The target was a DUF3168 domain-containing protein from Kordiimonas, of which the sequence used here may be a single domain. Its site ran from the face of a helix near the N terminus, across neighboring strands, to the end of another helix and the loop beyond it. The binder was an 85-residue minibinder. Every structure and every effect on binding described here was computed, not measured.

Target sequence: MTSLVAHTLQEVVFAALTSDITLSQRVHGIYDQPITDAAFPYVAMGETSIAPGLVKDRVGARITFEIIVWSNEPSQMEAKELMAIVDNVFVGGELETLAFDLLQIRLQNASVVRQFNEEGSLYRGRMSYTAQVYERVSV

Starting binder: GEELSESEEKRLIKLILNFMATIIVKKARKALKSAKNGKKKEKKKIYKKIEKALAKIIKAAEEGNISDFMKYVKKLKKYVKKLLS

Backbone model:
Amino acid sequence: MTSLVAHTLQEVVFAALTSDITLSQRVHGIYDQPITDAAFPYVAMGETSIAPGLVKDRVGARITFEIIVWSNEPSQMEAKELMAIVDNVFVGGELETLAFDLLQIRLQNASVVRQFNEEGSLYRGRMSYTAQVYERVSV
Amino acid sequence: GEELSESEEKRLIKLILNFMATIIVKKARKALKSAKNGKKKEKKKIYKKIEKALAKIIKAAEEGNISDFMKYVKKLKKYVKKLLS
């Protein structure tokens, strides 16, 4: 059950990324798994997870997903610009909900790290998103 | 402690699918709006396929049907790719 839903979450996040015109125009590719030999810049998904729980007899979950950007520009500016575009896919704007209370999708962690290689600069931007969802309290 | 009953597990699946449906429906409808504003590149068949897939995704989420949800998300991905190409 949990692994099938986690796989479905990965597909949904991927679909959200590929549906964004700005991101699609700024990268050579968007991938739902780690990849080698992709042309830079590109975006790839990392891990997804779902942690279920109860809050006062309401069913809830903590949802986490990871997005990675890769840039081979001499500075980290492109990586940071791509991270901002990714952030606009998930953060900001209110999600319309009829079936549950949603606290928001939040950027939990973000970092840009220079990877060393023999051909020059390589930057890896990593973003971890989280959301807490609960059943709507109804009357 | 408190364990999820079989009923609570079903509710959890519906909750998570509804969360995911909210994300993908919002993004797909935004892409449709942008494409329609492009006007001359009217792709009536792909618009209809996208709307149909979204309706199926919403229904599957309400029913907690993971298999149908996944099926129509995959179809939606293909249709949106055609829309943006």
């Amino acid at each position: 059950m949990t692994s099938l839903v986690a796989h479905t979450l990965q597909e949904v996040v991927f679909a959200a990324l590929t549906s964004d015109i700005t991101l699609s125009q700024r990268v050579h590719g968007i991938y739902d798994q780690p990849i080698t030999d992709a042309a830079f810049p590109y975006v790839a998904m990392g891990e997804t997870s779902i942690a279920p729980g109860l809050v006062k007899d309401r069913v809830g979950a903590r949802i986490t997903f990871e997005i990675i950007v890769w840039s081979n520009e001499p500075s980290q500016m492109e990586a940071k610009e791509l991270m901002a575009i990714v952030d606009n896919v998930f953060v900001g704007g209110e999600l319309e909900t009829l079936a549950f209370d949603l606290l928001q999708i939040r950027l939990q962690n973000a970092s840009v790290v220079r990877q060393f290689n023999e051909e020059g600069s390589l930057y890896r931007g990593r973003m971890s998103y989280t959301a807490q969802v609960y059943e709507r309290v109804s009357v | 402690g408190e364990e999820l009953s079989e009923s609570e597990e079903k509710r959890l699946i519906k909750l998570i699918l509804n969360f995911m449906a909210t994300i993908i429906v919002k993004k797909a409808r935004k892409a449709l709006k942008s494409a329609k504003n492009g006007k001359k590149k009217e792709k009536k068949k792909i618009y209809k396929k996208i709307e149909k897939a979204l309706a199926k995704i919403i229904k599957a989420a309400e029913e907690g049907n993971i298999s149908d949800f996944m099926k129509y998300v995959k179809k939606l991905k293909k249709y949106v790719k055609k829309l943006l190409s």

In the starting model, the binder's first helix laid L12, L15, I16, F19, M20, I23 and I24 along a largely nonpolar stretch of the target. Its third helix ran beside the target's N-terminal helix. Each design below made one replacement in the working design, meaning the best so far, and was compared with it.

R11Y, in the binder's first helix, left predicted affinity about the same. The arginine had formed a salt bridge with target E135, hydrogen-bonded to the backbone of D57 and rested against V59. Tyrosine only grazed V59 and E135, and the binder shifted, gaining contact with target L4 and V5. Either the arginine's polar bonds were worth little or the new contacts made up for them. The starting sequence remained the working design.

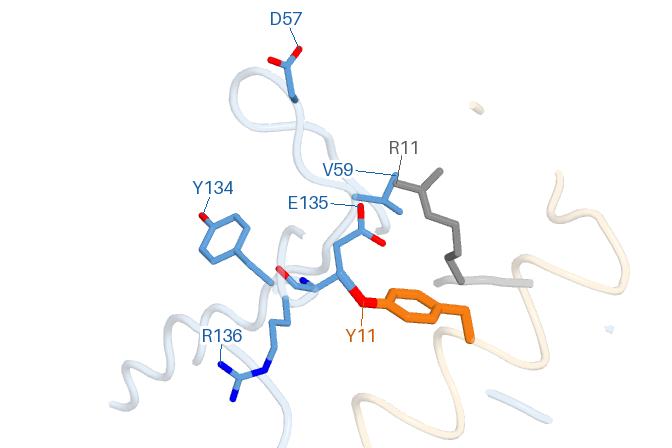
R11Y near target D57, V59 and E135, with the old side chain in gray, the new one in orange and target residues in blue. The close-ups each come from a single predicted structure, whose polar contacts are dashed; the text follows the consensus of the predictions, so the two can differ.

V80Q, in the third helix, was predicted to strengthen binding greatly. Valine had simply touched target S19, whereas the longer, polar glutamine hydrogen-bonded to the S19 backbone and lay against I21. The whole binder also moved, bringing its L12 against target V5 and I50. The gain could therefore have come from the new seating as much as from the glutamine's own contacts. This became the working design.

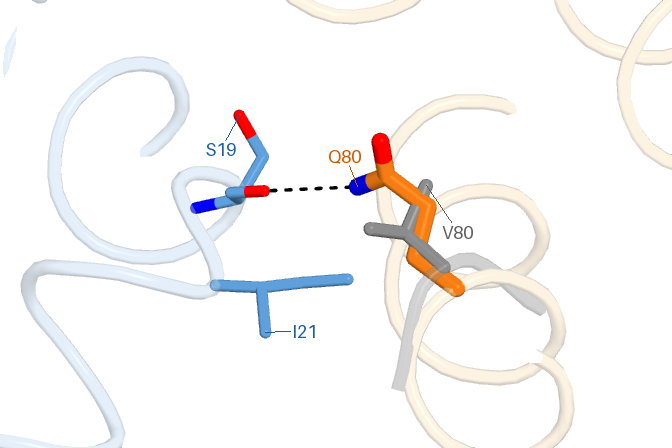
V80Q beside target S19 and I21, with the old binder laid onto the new pose.

With L12I, in the first helix, the design ranked about level with the working design. Leucine had sat among target V5, I50, P52 and V59, and isoleucine kept all but I50, while binder I23 picked up target V89. This nonpolar patch seemed to accept either shape of aliphatic side chain. Leucine stayed.

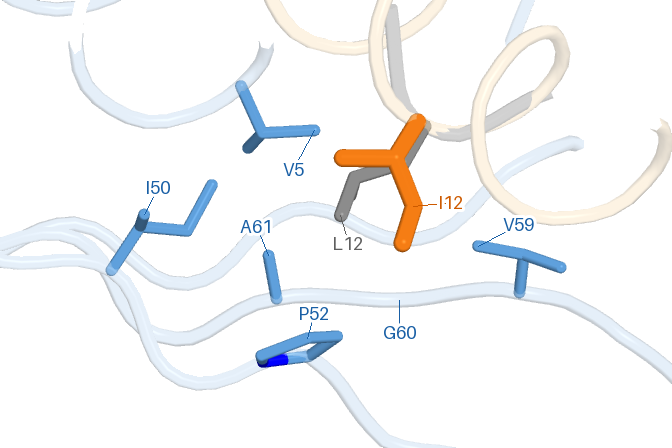
L12I among target V5, I50, P52 and V59.

K27S, farther along that helix, made no appreciable difference to predicted binding. Lysine had paired with target D20 in a salt bridge and touched N88 and V89. The short serine instead met target A16 and hydrogen-bonded to S19, and the binder shifted so that its L12 left target V5 and I50. One set of contacts appeared to have been traded for another of similar value, and the replacement was not kept.

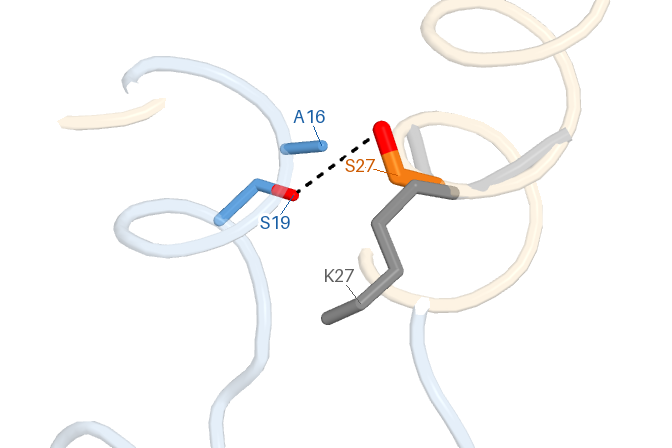
K27S near target A16 and S19, with the old binder laid onto the new pose.

Q80G was predicted to bind about as tightly as the working design. With no side chain, glycine lost the hydrogen bond to target S19 and scarcely reached I21, yet the binder held its pose. That argued against the hydrogen bond as the main source of the earlier gain. Being rid of valine, a β-branched residue that may have hindered the newer seating, would fit both results, though the contacts did not establish it. Glutamine was retained.

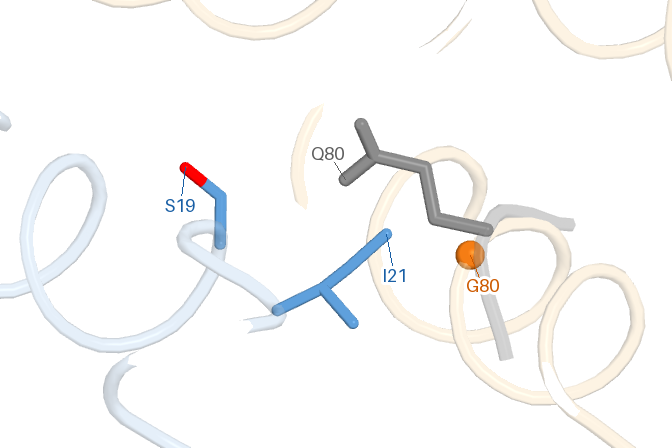
Q80G beside target S19 and I21.

K27N was predicted to improve binding. Asparagine gave up the salt bridge to target D20, stayed against V89 and hydrogen-bonded to its backbone. Next door, binder K26 gained hydrogen bonds to the backbone of target N88 and V89, and binder I23 came against V89. The last turn of a helix leaves carbonyl groups without partners, and the amide probably helped the binder engage those of the target, where serine had bonded elsewhere. The working design now carried V80Q and K27N.

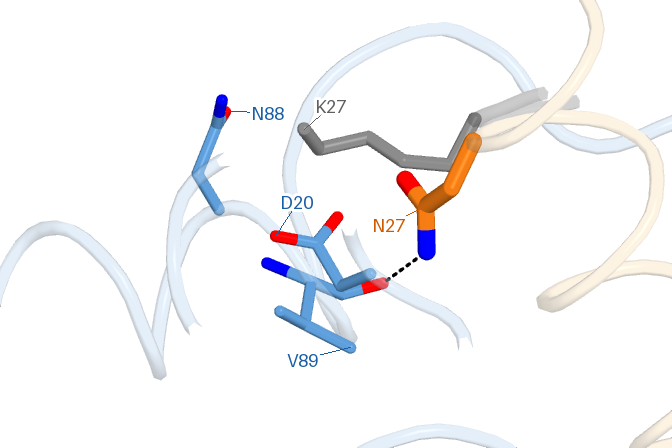
K27N with target D20, N88 and V89.

For I24A, in the first helix, predicted affinity was far lower. Isoleucine had covered target A15 and A16, while alanine made only a glancing contact with V12. The binder shifted, and its L12 and I13 lost contacts near the target's N terminus. Small target residues leave room that the binder has to fill, so the bulk of isoleucine probably both buried this surface and steadied the pose. I24 stayed.

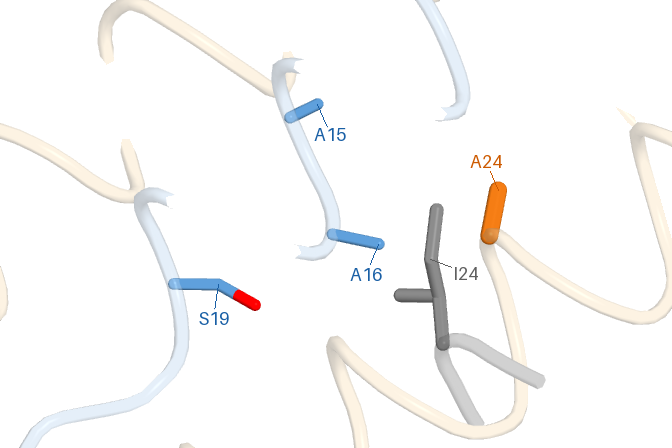
I24A facing target A15, A16 and S19.

K30R, also in the first helix, had a neutral effect on predicted binding. Lysine had no lasting contact with the target, and arginine reached the backbone of target N88 with a hydrogen bond. A bond made by a flexible side chain at the rim may do little more than replace one to water. The working design was unchanged.

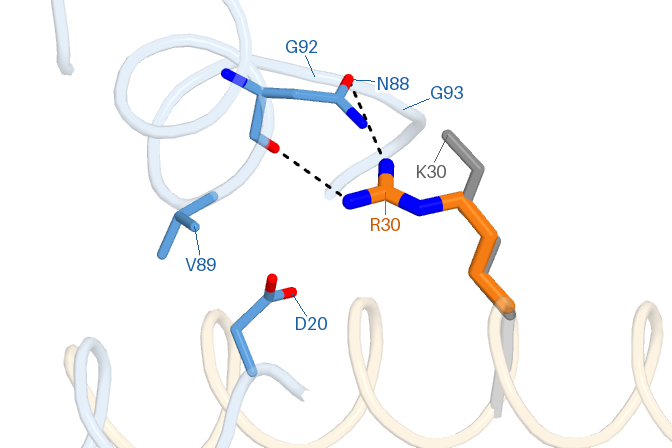
K30R near target N88, V89 and G92.

E9I, early in the same helix, ranked neither better nor worse. Glutamate and isoleucine both touched only target M1. A chain terminus is often mobile and exposed, which may be why a nonpolar side chain gained nothing there. It was not carried forward.

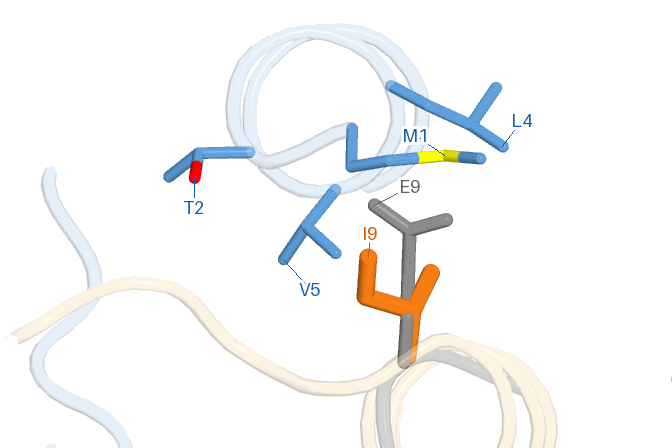
E9I beside target M1, T2, L4 and V5.

M20N, in the middle of the first helix, was predicted to weaken binding. Methionine had reached past target V12 and V13 to F90. Asparagine kept the valines and added a hydrogen bond to the V13 backbone, but fell short of F90. The bond apparently did not repay the cost of putting a short polar group into a greasy pocket, so methionine remained.

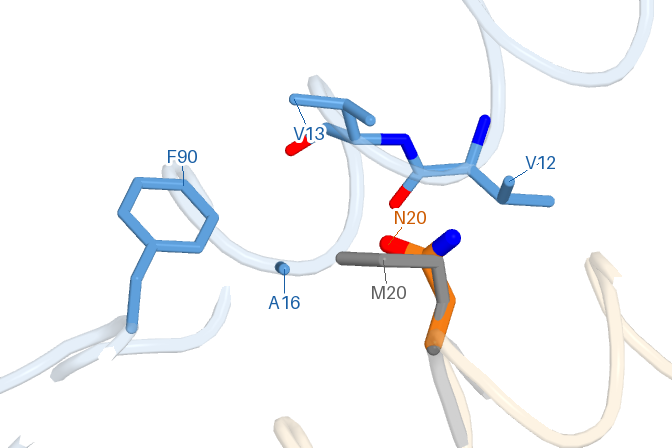
M20N among target V12, V13, A16 and F90.

After K26R, predicted affinity was essentially unchanged. From the first helix, lysine had hydrogen-bonded to the backbone of target N88, V89 and G92. Arginine bonded to that of V89, F90 and G93 and still lay against L95, while binder I23 lost touch with target V89 and F90. Either long, positive donor seemed able to serve this run of backbone, and lysine was kept.

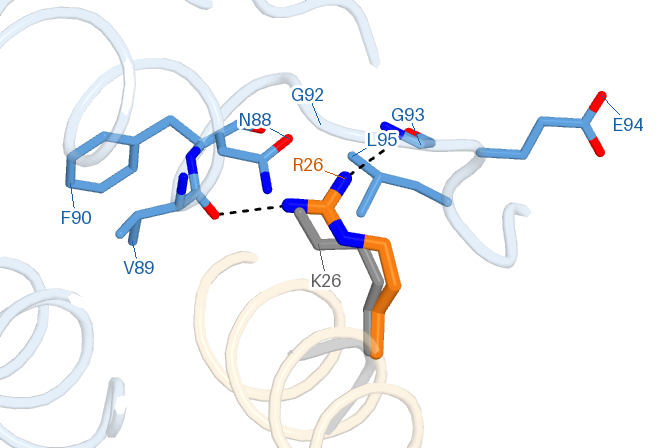
K26R along target N88, V89, F90, G92, G93 and L95.

L84V, at the binder's C-terminal end, ranked much the same as the working design. The smaller valine touched target I21 and Q25 just as leucine had, suggesting that the extra length mattered little at this edge. The replacement was set aside.

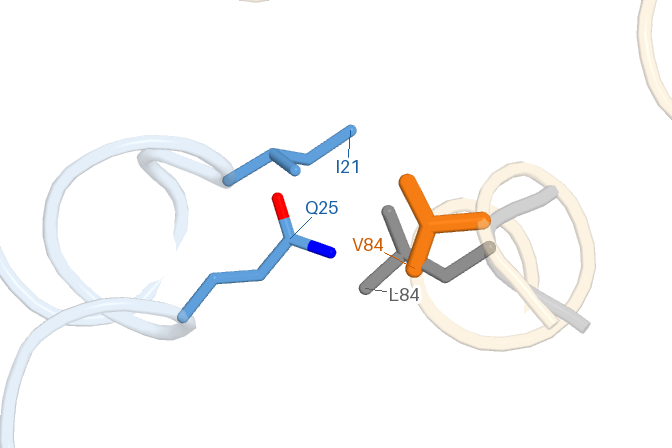
L84V against target I21 and Q25.

L15D, in the first helix, was predicted to impair binding. Leucine had spread across target V59, G60, F100, V133, Y134 and E135, and of these aspartate kept only F100. Binder R11 also lost its hold on target D57 and V59. A short carboxylate is costly to bury against nonpolar strands, and the nearby target E135 may have repelled it as well. L15 stayed.

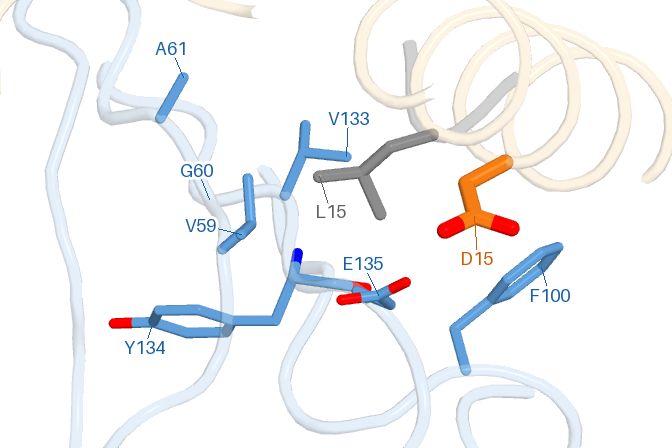
L15D over target V59, F100, V133, Y134 and E135.

The N27V design was predicted to bind more weakly. Valine cannot hydrogen-bond through its side chain, and it left target V89 for A16. Binder L12 and I13 lost contacts near the target's N terminus too. Together with the lysine and serine results, this suggested that asparagine's advantage lay in a polar group of the right length to meet the V89 backbone. Asparagine was retained.

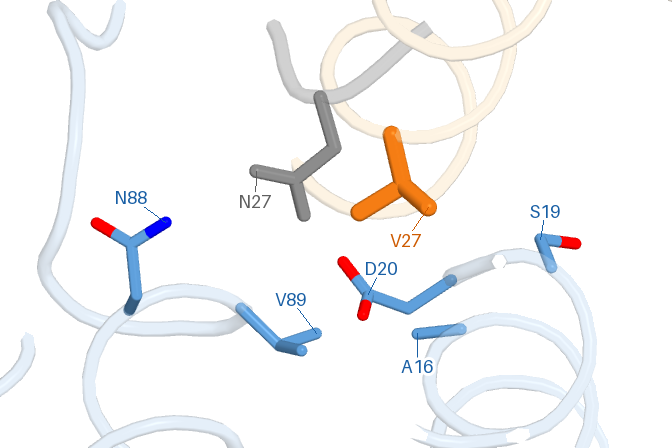
N27V near target A16, N88 and V89.

R11K neither strengthened nor weakened predicted binding. Lysine stayed against target V59 but made neither the salt bridge to E135 nor the hydrogen bond to D57. Since tyrosine had also given up those bonds without penalty, they probably contributed little. The working design kept arginine.

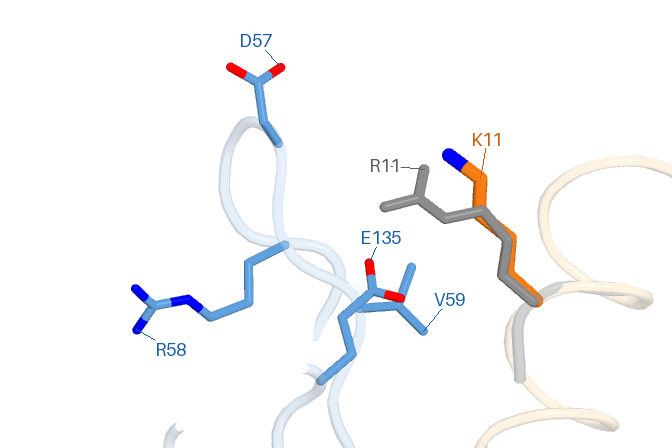
R11K near target D57, V59 and E135.

M20R ranked far worse. Where methionine had nestled against target V12, V13 and F90, the arginine design yielded no reliable model of the complex, so its contacts could not be read. A large charged group in that nonpolar pocket was the likely cause, in line with the milder loss seen with asparagine. It was discarded.

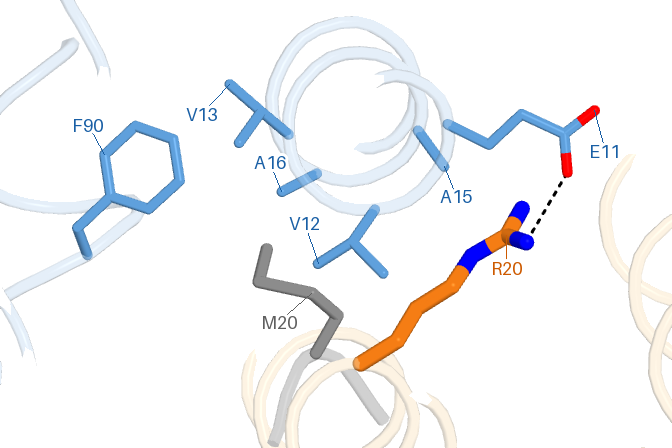
M20R with target V12, V13 and F90.

E8R, near the start of the first helix, left the ranking about where it was. Glutamate had leaned on target L54, and arginine found no consistent partner. Binder L4 and L12 also lost contact with target P52. That a charge reversal was tolerated suggested a peripheral, mostly exposed position. Glutamate stayed.

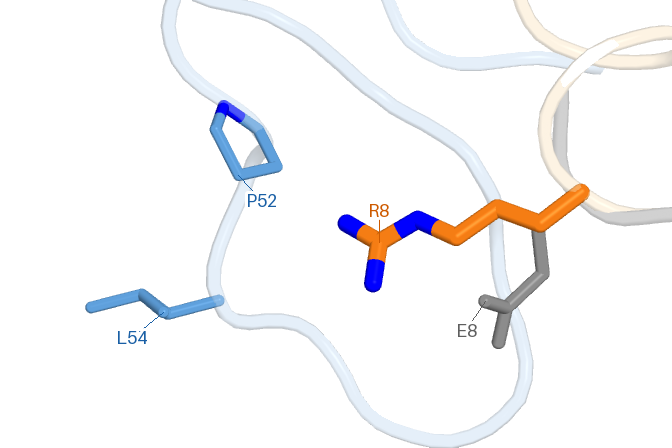
E8R near target P52 and L54.

T22L, in the first helix, produced no clear change in predicted affinity. Threonine had touched target L95 and E96, while leucine kept E96 and exchanged L95 for F100. Swapping one nonpolar neighbor for another plausibly buried little extra surface, and the replacement was not adopted.

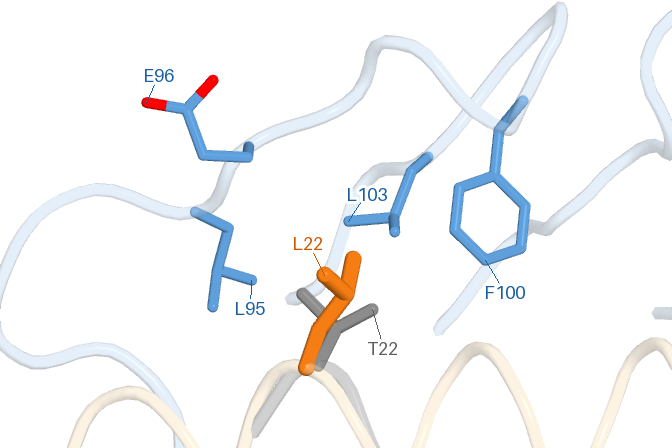
T22L beside target L95, E96 and F100.

The best design overall carried V80Q and K27N. It ranked far better than the starting binder, and its interface was predicted with confidence.

Final binder: GEELSESEEKRLIKLILNFMATIIVKNARKALKSAKNGKKKEKKKIYKKIEKALAKIIKAAEEGNISDFMKYVKKLKKYQKKLLS

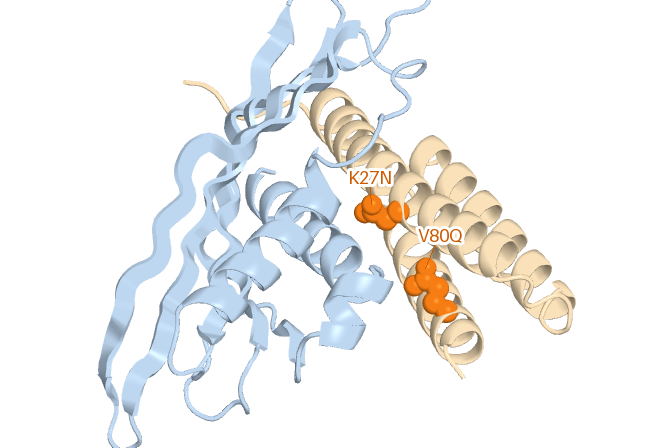
The final complex, with the target in pale blue, the binder in pale orange and the side chains that differ from the start as orange spheres.

The predictions favored a binder whose first helix presented a continuous nonpolar face. They called for leucine at binder position 15 over target V59, F100 and V133, methionine at 20 reaching V12, V13 and F90, and a bulky aliphatic residue at 24 over A15 and A16. Position 12 took leucine or isoleucine. Binder I16, F19 and I23 lay on the same face, but their importance was not tested.

Beside that core, the predictions favored hydrogen-bond donors directed at the target backbone from N88 to G93, with asparagine at binder position 27 and lysine or arginine at 26. At position 80, near target S19 and I21, glutamine was much preferred to valine, and glycine did about as well as glutamine. Positions 8, 9, 11, 22, 30 and 84 tolerated the replacements tried without benefiting, and the salt bridges to target D20 and E135 appeared dispensable. The changes to avoid, by these predictions, were a negative charge at 15, a polar or charged side chain at 20, a very small one at 24, and valine at 27 or 80.